The chemical problem at this site on MoeB, a molybdopterin biosynthesis protein from Alienimonas, is that oily and charged side chains sit close together. Leucine, methionine and proline share a surface of helices and loops with arginine, lysine and glutamate, so a binder has to cover nonpolar atoms without burying charges unpaired. All structures and outcomes here come from a model, so they are plausible predictions that no measurement has checked.

The target sequence, possibly one domain of the protein: MTPALVLLALVPMPAPPAADTPTPRGHTTAEPAQIAVWVNAGTATLVDVRETDEWEDGHLRAATLVPLSELGAKTNDPAWVADLKRRVPTDRPVYTHCKSGGRCVMAAEPLRELGYDVRPMKEGYVDLLAAGYERDEN

The starting antibody Fv: VH: QVQLVQSGAEVKKPGSSVKVSCKTSGGTFDDYTINWVRQAPGQGPEWMGRVLTDDSYTNYAQKFQGRITITADKSTSTAYMELSSLTSEDTAIYYCARSYMRTPESSLDYWGQGTLVTVSS VL: QSVLTQPPSASGTPGQRVTISCSGSSSNIRLKYVNWYQHLPGTAPKLLMSSDFSRASGVPARFSGSKSGTSASLAISGLRSEDEADYYCASAEFFGFIVVFGGGTKLTVL

Backbone model:
């Protein structure tokens, strides 16, 4: 009997599928609980595309604010783009959320033009709180 | 059988405001944006702005920023456009038109019949 | 002064092929969809072509769209008297946040 070779098993980080399977309206079919796992593992980024006043009224702890109005206005500003890419890495999927699912789809085109893999969520801020996402206490 | 029906023609004095309604029927109101386009005599169409009907988010053409307010009422499937501080340059036919919210492709697939707004003293 | 440039008029005789040009920029036509509208005065405008090349529902196959670089064209083959109308191209800027129009082309069928 030859001695068994002991192989170190690499446990893969939980990660989003390489390709999204969106609904006809352009929303991801991934479940909010699964997206939370990927965001916590650092294999996806959660982006809130609501405006600053909505964010200040309450936002998800795991989210990064990228207001839709700035996506409409500032993508030709190299300093703004460089700052965005520091806060939102380009090497993993970006899940966008808003109030009710419309704006996060609208945000997809400017973000995709900047090189992001954008996966809009149909769930809004209140829905994500109800699904167990934590509000930022600040 | 999609239909957009606008309120009737208006005659306004300079400095006043106008509010035009656009009632939609056929199809799902929440799937579409409602856009406002005007055409003055002898000129091409001019996009004024739109409202996303799911959360009332708006964006306006720069020319009208500060004078225009576009709203949507889901309970009546009706959008409104209000233009303030009217001058004779605002005399035009005002149209509402819808586009599918899924992408920013902006094709206006159905239009209202138009509302003539005349601004004169 | 419209963002997109169209010739102010075009003409043809029944059965001919007519093209209507639309000139834009890399901010719109080159990177964004082009739509075409037909407008008979006294009526609502009608979507004719969408997404550069797609005919809207009920539009005859003799209407076609094309696009090259910063320019687009609408072609009408087999011209008919009912094609006499105003034709407008449209596109988008700022990732679809802003809709832009051409000044229009009055098509006369002789």
């Amino acid at each position: 009997m030859t001695p068994a070779l002991v192989l170190l098993a690499l446990v893969p980080m939980p990660a989003p599928p390489a390709a999204d399977t969106p609904t006809p309206r352009g929303h991801t079919t991934a479940e909010p609980a699964q997206i939370a796992v990927w965001v916590n593992a650092g294999t996806a980024t959660l982006v809130d595309v609501r405006e600053t006043d909505e964010w200040e009224d309450g936002h998800l702890r795991a989210a990064t604010l990228v207001p839709l109005s700035e996506l409409g206005a500032k993508t030709n500003d190299p300093a703004w783009v460089a700052d965005l890419k520091r806060r939102v890495p380009t090497d993993r999927p970006v899940y966008t959320h808003c109030k009710s699912g419309g704006r996060c789809v609208m945000a997809a085109e400017p973000l995709r033009e900047l090189g992001y893999d954008v996966r809009p969520m149909k769930e809004g801020y209140v829905d994500l709180l109800a699904a167990g996402y934590e509000r930022d206490e600040n | 059988q999609v239909q957009l029906v606008q309120s009737g023609a208006e005659v306004k004095k300079p400095g006043s405001s106008v509010k035009v309604s656009c009632k939609t029927s056929g199809g799902t109101f929440d799937d579409y944006t409602i856009n406002w386009v005007r055409q003055a005599p002898g000129q091409g169409p001019e996009w004024m702005g739109r409202v996303l009907t799911d959360d009332s988010y708006t964006n306006y053409a720069q020319k009208f920023q500060g004078r225009i307010t576009i709203t949507a009422d889901k309970s009546t499937s009706t959008a409104y456009m209000e233009l303030s501080s009217l001058t004779s340059e605002d005399t035009a036919i005002y149209y509402c038109a819808r586009s599918y919210m899924r992408t920013p492709e902006s094709s206006l697939d159905y239009w209202g019949q138009g509302t003539l707004v005349t601004v004169s003293s | 002064q419209s963002v997109l440039t169209q010739p102010p008029s075009a003409s043809g005789t029944p059965g001919q092929r007519v093209t209507i040009s639309c000139s834009g920029s890399s901010s719109n036509i080159r990177l964004k969809y082009v739509n075409w509208y037909q407008h008979l005065p006294g009526t609502a405008p009608k979507l004719l072509m969408s997404s550069d090349f797609s005919r809207a529902s009920g539009v005859p196959a003799r209407f076609s769209g094309s696009k090259s670089g910063t320019s687009a064209s609408l072609a009408i083959s087999g011209l008919r008297s009912e094609d006499e109308a105003d034709y407008y191209c449209a596109s988008a800027e700022f990732f679809g946040f802003i809709v832009v129009f051409g000044g229009g082309t009055k098509l006369t069928v002789l």

H: and L: mark the binder's heavy and light chains, each numbered sequentially, and unprefixed residues belong to the target. Each candidate is built on the incumbent, the best design so far, and compared with it.

## Candidate 1

I'd call L:F94I with L:F97L a predicted loser for binding the target. In CDR-L3, L:F94 has no steady contact, while L:F97 rests against a helical patch formed by L68, G72, M106 and P110. Leucine may cover that patch less well than a flat ring, but the model cannot place this candidate reliably, and either mutation could be responsible. The starting design remains the incumbent.

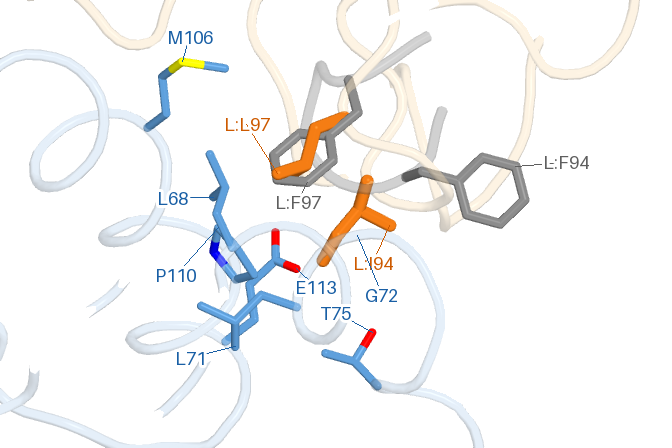
L:F97L and L:F94I near L68, G72, M106 and P110, with old side chains in gray, new ones in orange and target residues in blue. Throughout, dashed lines are the polar contacts of just the one model drawn; some don't hold up in repeat predictions, and the text doesn't count them.

## Candidate 2

The modelled outcome of H:D55L with L:K32H is a large loss of engagement, and both are discarded. H:D55 in CDR-H2 lies against K99 and forms a salt bridge with R103, while L:K32 in CDR-L1 forms one with E109. Leucine is uncharged and histidine mostly so. No dependable pose emerges, but giving up charge pairing on both chains is a likely cause.

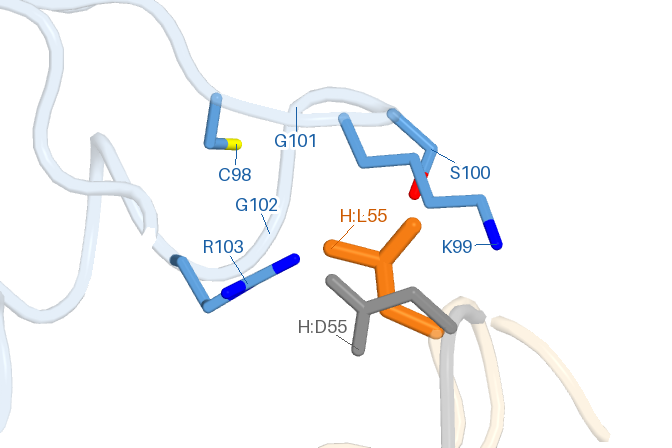
H:D55L beside K99, S100 and R103, with the candidate laid onto the incumbent's pose.

## Candidate 3

Predicted binding after H:D54S and L:F97Y deteriorates, so the incumbent stays. H:D54 hydrogen-bonds to S100 and the backbone of G102, and serine may be too short to do the same. Tyrosine brings a hydroxyl to the largely nonpolar patch under L:F97. With the candidate's placement uncertain, both explanations remain inferences.

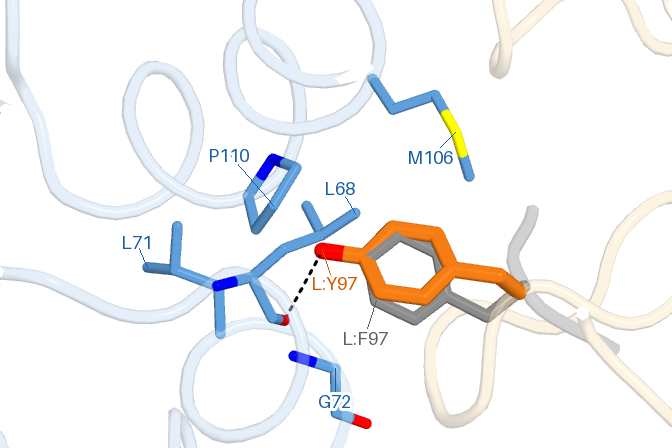
L:F97Y with L68, L71, G72, M106 and P110.

## Candidate 4

Computationally, the binder carrying H:D55N and H:N59F binds far less favorably than the incumbent and is dropped. Asparagine keeps the shape of H:D55 but lacks the charge that pairs with R103. Phenylalanine adds bulk where H:N59 only grazes M106. The model finds no trustworthy arrangement, though neutralizing H:D55 is a feature shared with candidate 2.

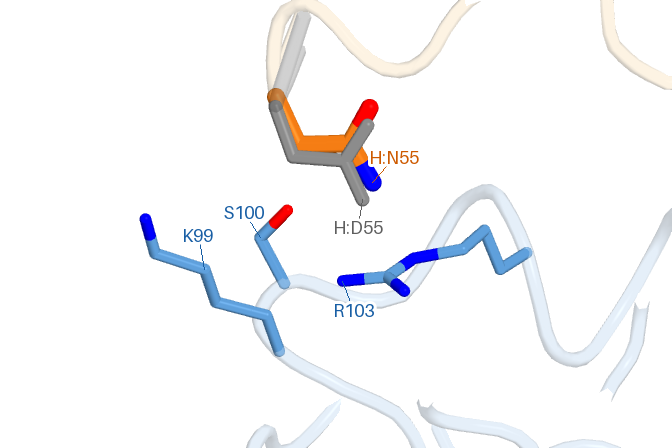
H:D55N near K99, S100 and R103, with the candidate superposed on the incumbent's pose.

## Candidate 5

I'd call H:D54E with H:Y57F an expected loser for binding, and neither is kept. Glutamate preserves the charge but adds a carbon, which could misalign the bonds to S100 and G102. Phenylalanine removes the hydroxyl from a ring that lies on L68 and R103. The new contacts are too uncertain to show which change matters.

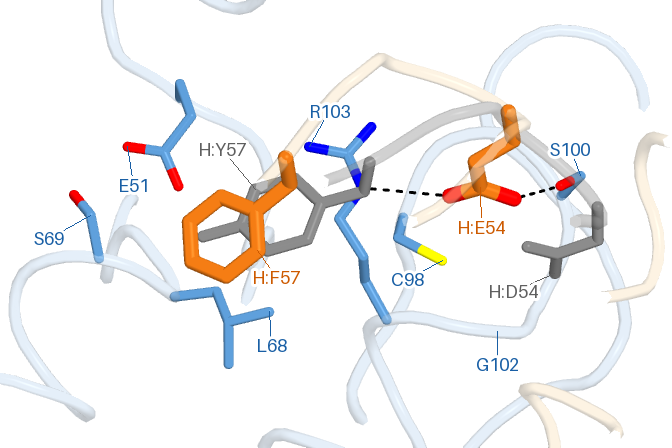
H:Y57F and H:D54E among E51, L68, S100, G102 and R103.

## Candidate 6

The predicted outcome of H:Y57W with H:R102K is an improvement in engagement. Tryptophan keeps the packing on L68 and R103, extends it to M106 and hydrogen-bonds to E51. In CDR-H3, H:R102 lies against R25 and bonds to the P24 backbone, whereas the lysine only brushes R25 and V105. H:P104 also loses its packing on E109. The broader indole ring looks like the source of the gain, although it is not tested alone. Both mutations enter the incumbent.

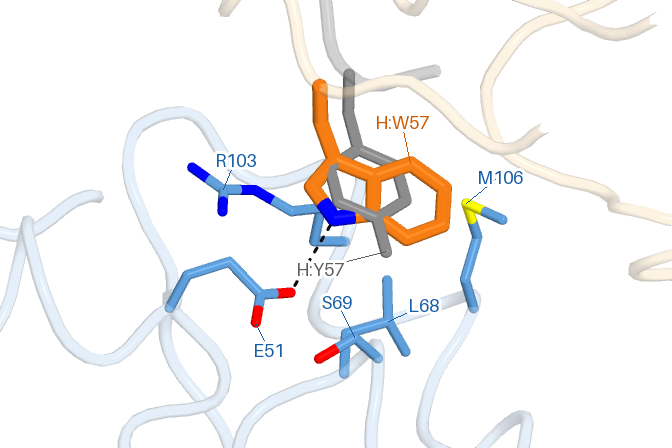
H:Y57W with E51, L68, R103 and M106.

## Candidate 7

Modelled binding after L:F94P and L:F95R improves. L:94 skims G72 as either residue. L:95 trades phenylalanine's packing on E109, P110 and E113 for arginine's on N76, and H:D55 gains packing on R103. These contacts do not clearly explain the gain, though proline may stiffen CDR-L3 in a useful shape. Both mutations carry forward.

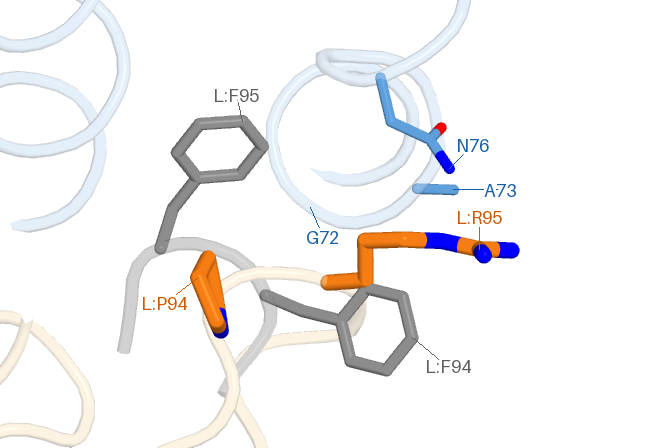
L:F95R and L:F94P near G72, A73 and N76, with the previous binder laid onto the new pose.

## Candidate 8

Computationally, the binder carrying H:P104A and L:G96Y compares very unfavorably with the incumbent, which stays. L:G96 makes a backbone-to-backbone hydrogen bond with G72. Tyrosine loses it and only grazes G72 and N76, suggesting that this close approach depends on glycine's small size or flexibility. H:P104 has no steady contact at this stage, and alanine merely brushes E109, but removing proline could loosen CDR-H3. New packing of L:P94 on E109 does not compensate.

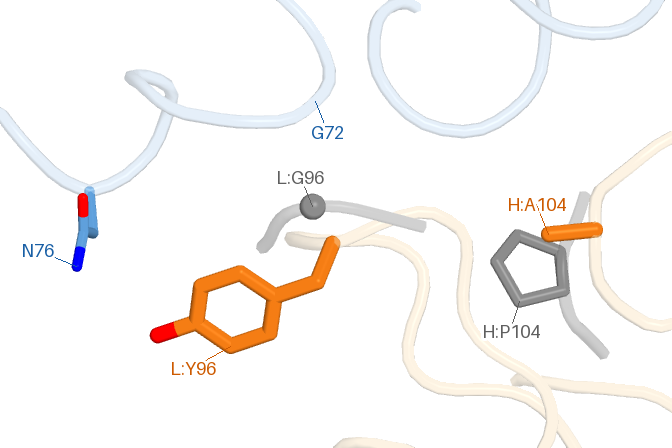
L:G96Y and H:P104A, shown with G72 and N76.

## Candidate 9

I'd call H:D54N with H:E105L a loser in predicted binding, and both are set aside. Leucine removes a negative charge close to E109, which should help in principle, and H:P104 and L:K32 gain packing on M106 and E109, respectively. However, asparagine loses the hydrogen bonds of H:D54 to S100 and G102, keeping only faint contact. H:D55 also loses its packing on R103, as does L:R95 on N76. The lost aspartate probably outweighs any relief of repulsion.

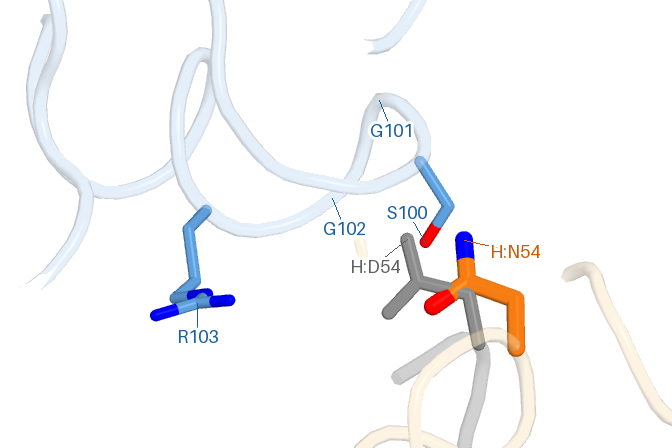
H:D54N beside S100, G101, G102 and R103.

## Candidate 10

The computed outcome of H:M101L with L:A92Y is improved engagement. H:M101 packs on G102, while leucine turns to R25 instead. H:D31 and H:Y100 gain backbone hydrogen bonds to that arginine, and H:Y100 adds a side-chain bond. Where L:A92 has no steady contact, tyrosine is long enough to lie against E109 and hydrogen-bond to it. H:W57 loses its bond to E51, so that bond appears dispensable. Either mutation could drive the gain, and both join the incumbent.

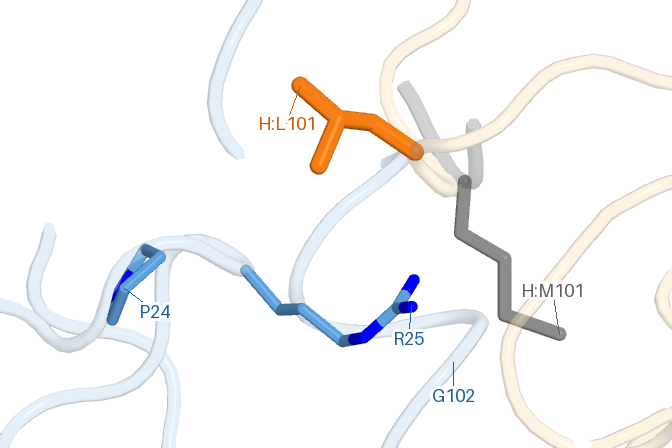
H:M101L with P24, R25 and G102.

## Candidate 11

Expected binding after H:Y100F and L:R95F deteriorates, leaving the incumbent in place. H:F100 retains the packing and backbone bond to R25, but without a hydroxyl it loses the side-chain hydrogen bond. L:F95 settles on A73, where arginine only lightly touches G72, A73 and N76. The missing hydroxyl is the most visible cost, although the reversion also undoes part of candidate 7.

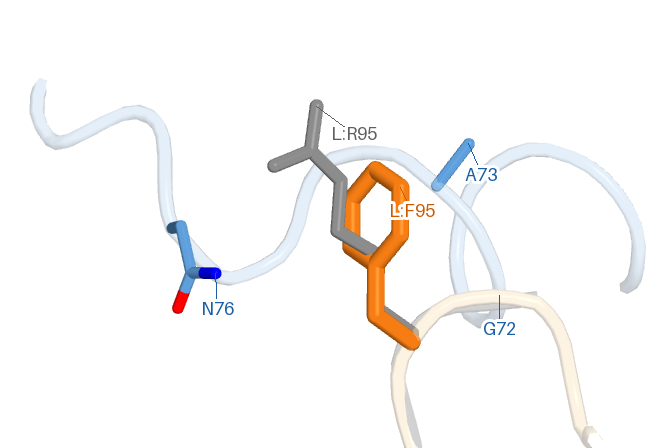
L:R95F near G72, A73 and N76.

## Candidate 12

Computationally, the binder carrying H:D31K and H:L52Y fares far worse than the incumbent and is not kept. H:D31 in CDR-H1 holds R25 through a salt bridge, packing and a backbone bond. Lysine, sharing arginine's charge, makes no steady contact. Tyrosine keeps the packing of H:L52 on M106 but loses R103. H:K102 gains packing on R25, yet H:R50 leaves M106, and the bonds from H:D54 to G102 and from the H:Y100 backbone to R25 disappear. Charge repulsion and crowding may both contribute.

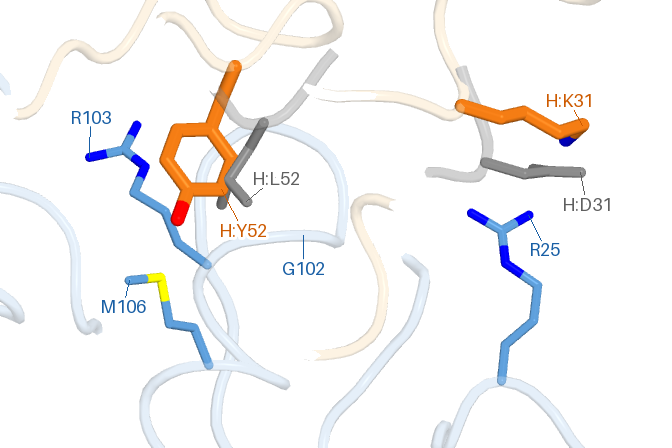
H:L52Y and H:D31K with R25, G102, R103 and M106.

## Candidate 13

I'd call H:T103S with L:F97W a heavy loser for modelled binding, so the incumbent holds. Serine gives up only a faint contact with V105, and tryptophan covers the same residues as L:F97. The larger changes lie elsewhere: H:D31 and H:Y100 lose their backbone bonds to R25, and H:D54 its packing on S100. Added contacts with E51, P24 and G26 do not make up the difference. The larger ring may shift the binder's seating.

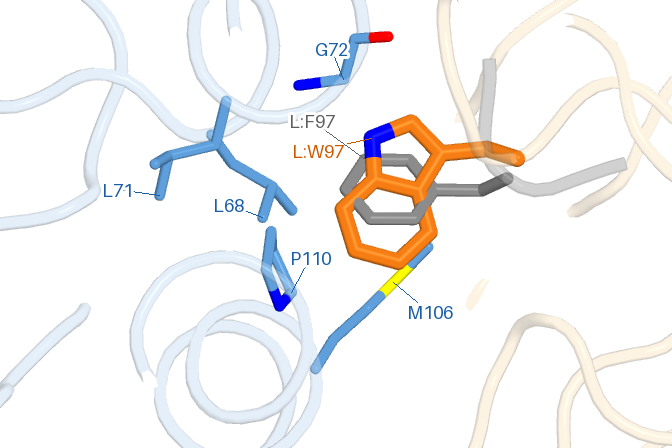
L:F97W against L68, L71, G72, M106 and P110.

## Candidate 14

The predicted outcome of H:P104A with L:F97W is a large loss of engagement, and neither is adopted. H:P104 now packs on M106 and E109, while alanine just grazes E109. Tryptophan keeps the contacts of L:F97 and adds L71, and H:W57 regains E51. However, H:D31 and H:Y100 lose their hydrogen bonds to R25. The resemblance to candidate 13 casts suspicion on tryptophan, though H:P104A also appears in the much weaker candidate 8.

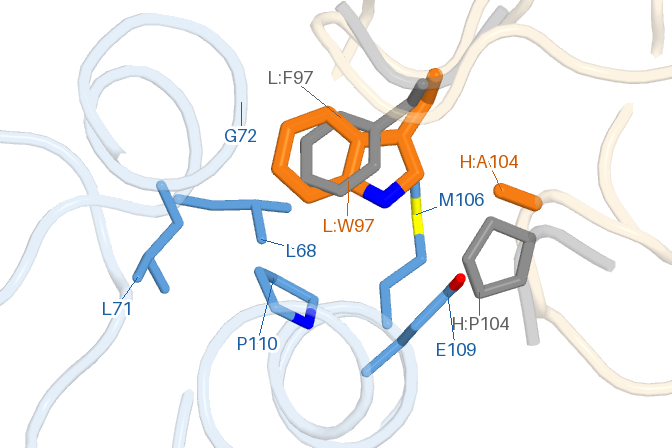
L:F97W and H:P104A with L68, L71, G72, M106, E109 and P110.

## What the target wants

The best design is candidate 10, which carries H:Y57W, H:M101L, H:R102K, L:A92Y, L:F94P and L:F95R. It is predicted to bind far better than the starting design, with a confidently modelled interface.

Its sequence: VH: QVQLVQSGAEVKKPGSSVKVSCKTSGGTFDDYTINWVRQAPGQGPEWMGRVLTDDSWTNYAQKFQGRITITADKSTSTAYMELSSLTSEDTAIYYCARSYLKTPESSLDYWGQGTLVTVSS VL: QSVLTQPPSASGTPGQRVTISCSGSSSNIRLKYVNWYQHLPGTAPKLLMSSDFSRASGVPARFSGSKSGTSASLAISGLRSEDEADYYCASYEPRGFIVVFGGGTKLTVL

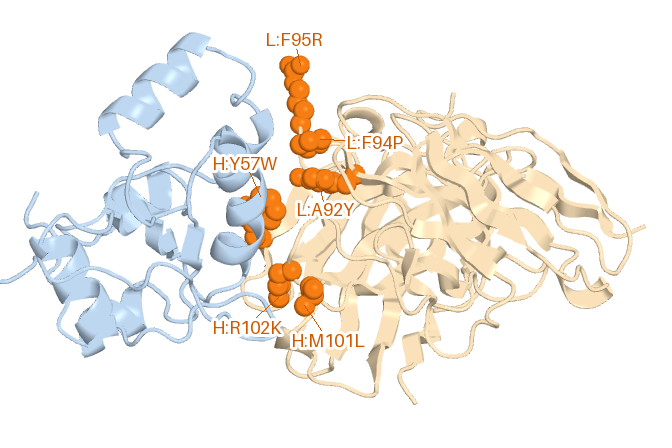
The whole final complex, with the target in pale blue, the binder in pale orange and side chains that differ from the start as orange spheres.

Every mutation is tested with a partner, so preferences at single positions are inferences. On the charged and polar surface, the predictions favor aspartates at H:31 for R25, at H:54 for S100 and the G102 backbone, and at H:55 for R103. They also favor H:Y100 and H:L101 around R25, L:Y92 bonding to E109, and L:K32 pairing with E109 and E113.

On the nonpolar surface, they favor a broad aromatic at H:57 across L68, R103 and M106, with H:L52 and H:P104 helping to cover M106. Phenylalanine at L:97 suits the patch of L68, G72, M106 and P110, and glycine at L:96 lets the backbone meet G72.

The predictions argue against neutralizing or reversing the paired charges, changing the length of H:D54, adding bulk at H:52 or L:96, removing H:P104 or the H:Y100 hydroxyl, and replacing L:F97 with leucine, tyrosine or tryptophan. Extra packing does not appear to pay when the hydrogen bonds around R25 are lost with it.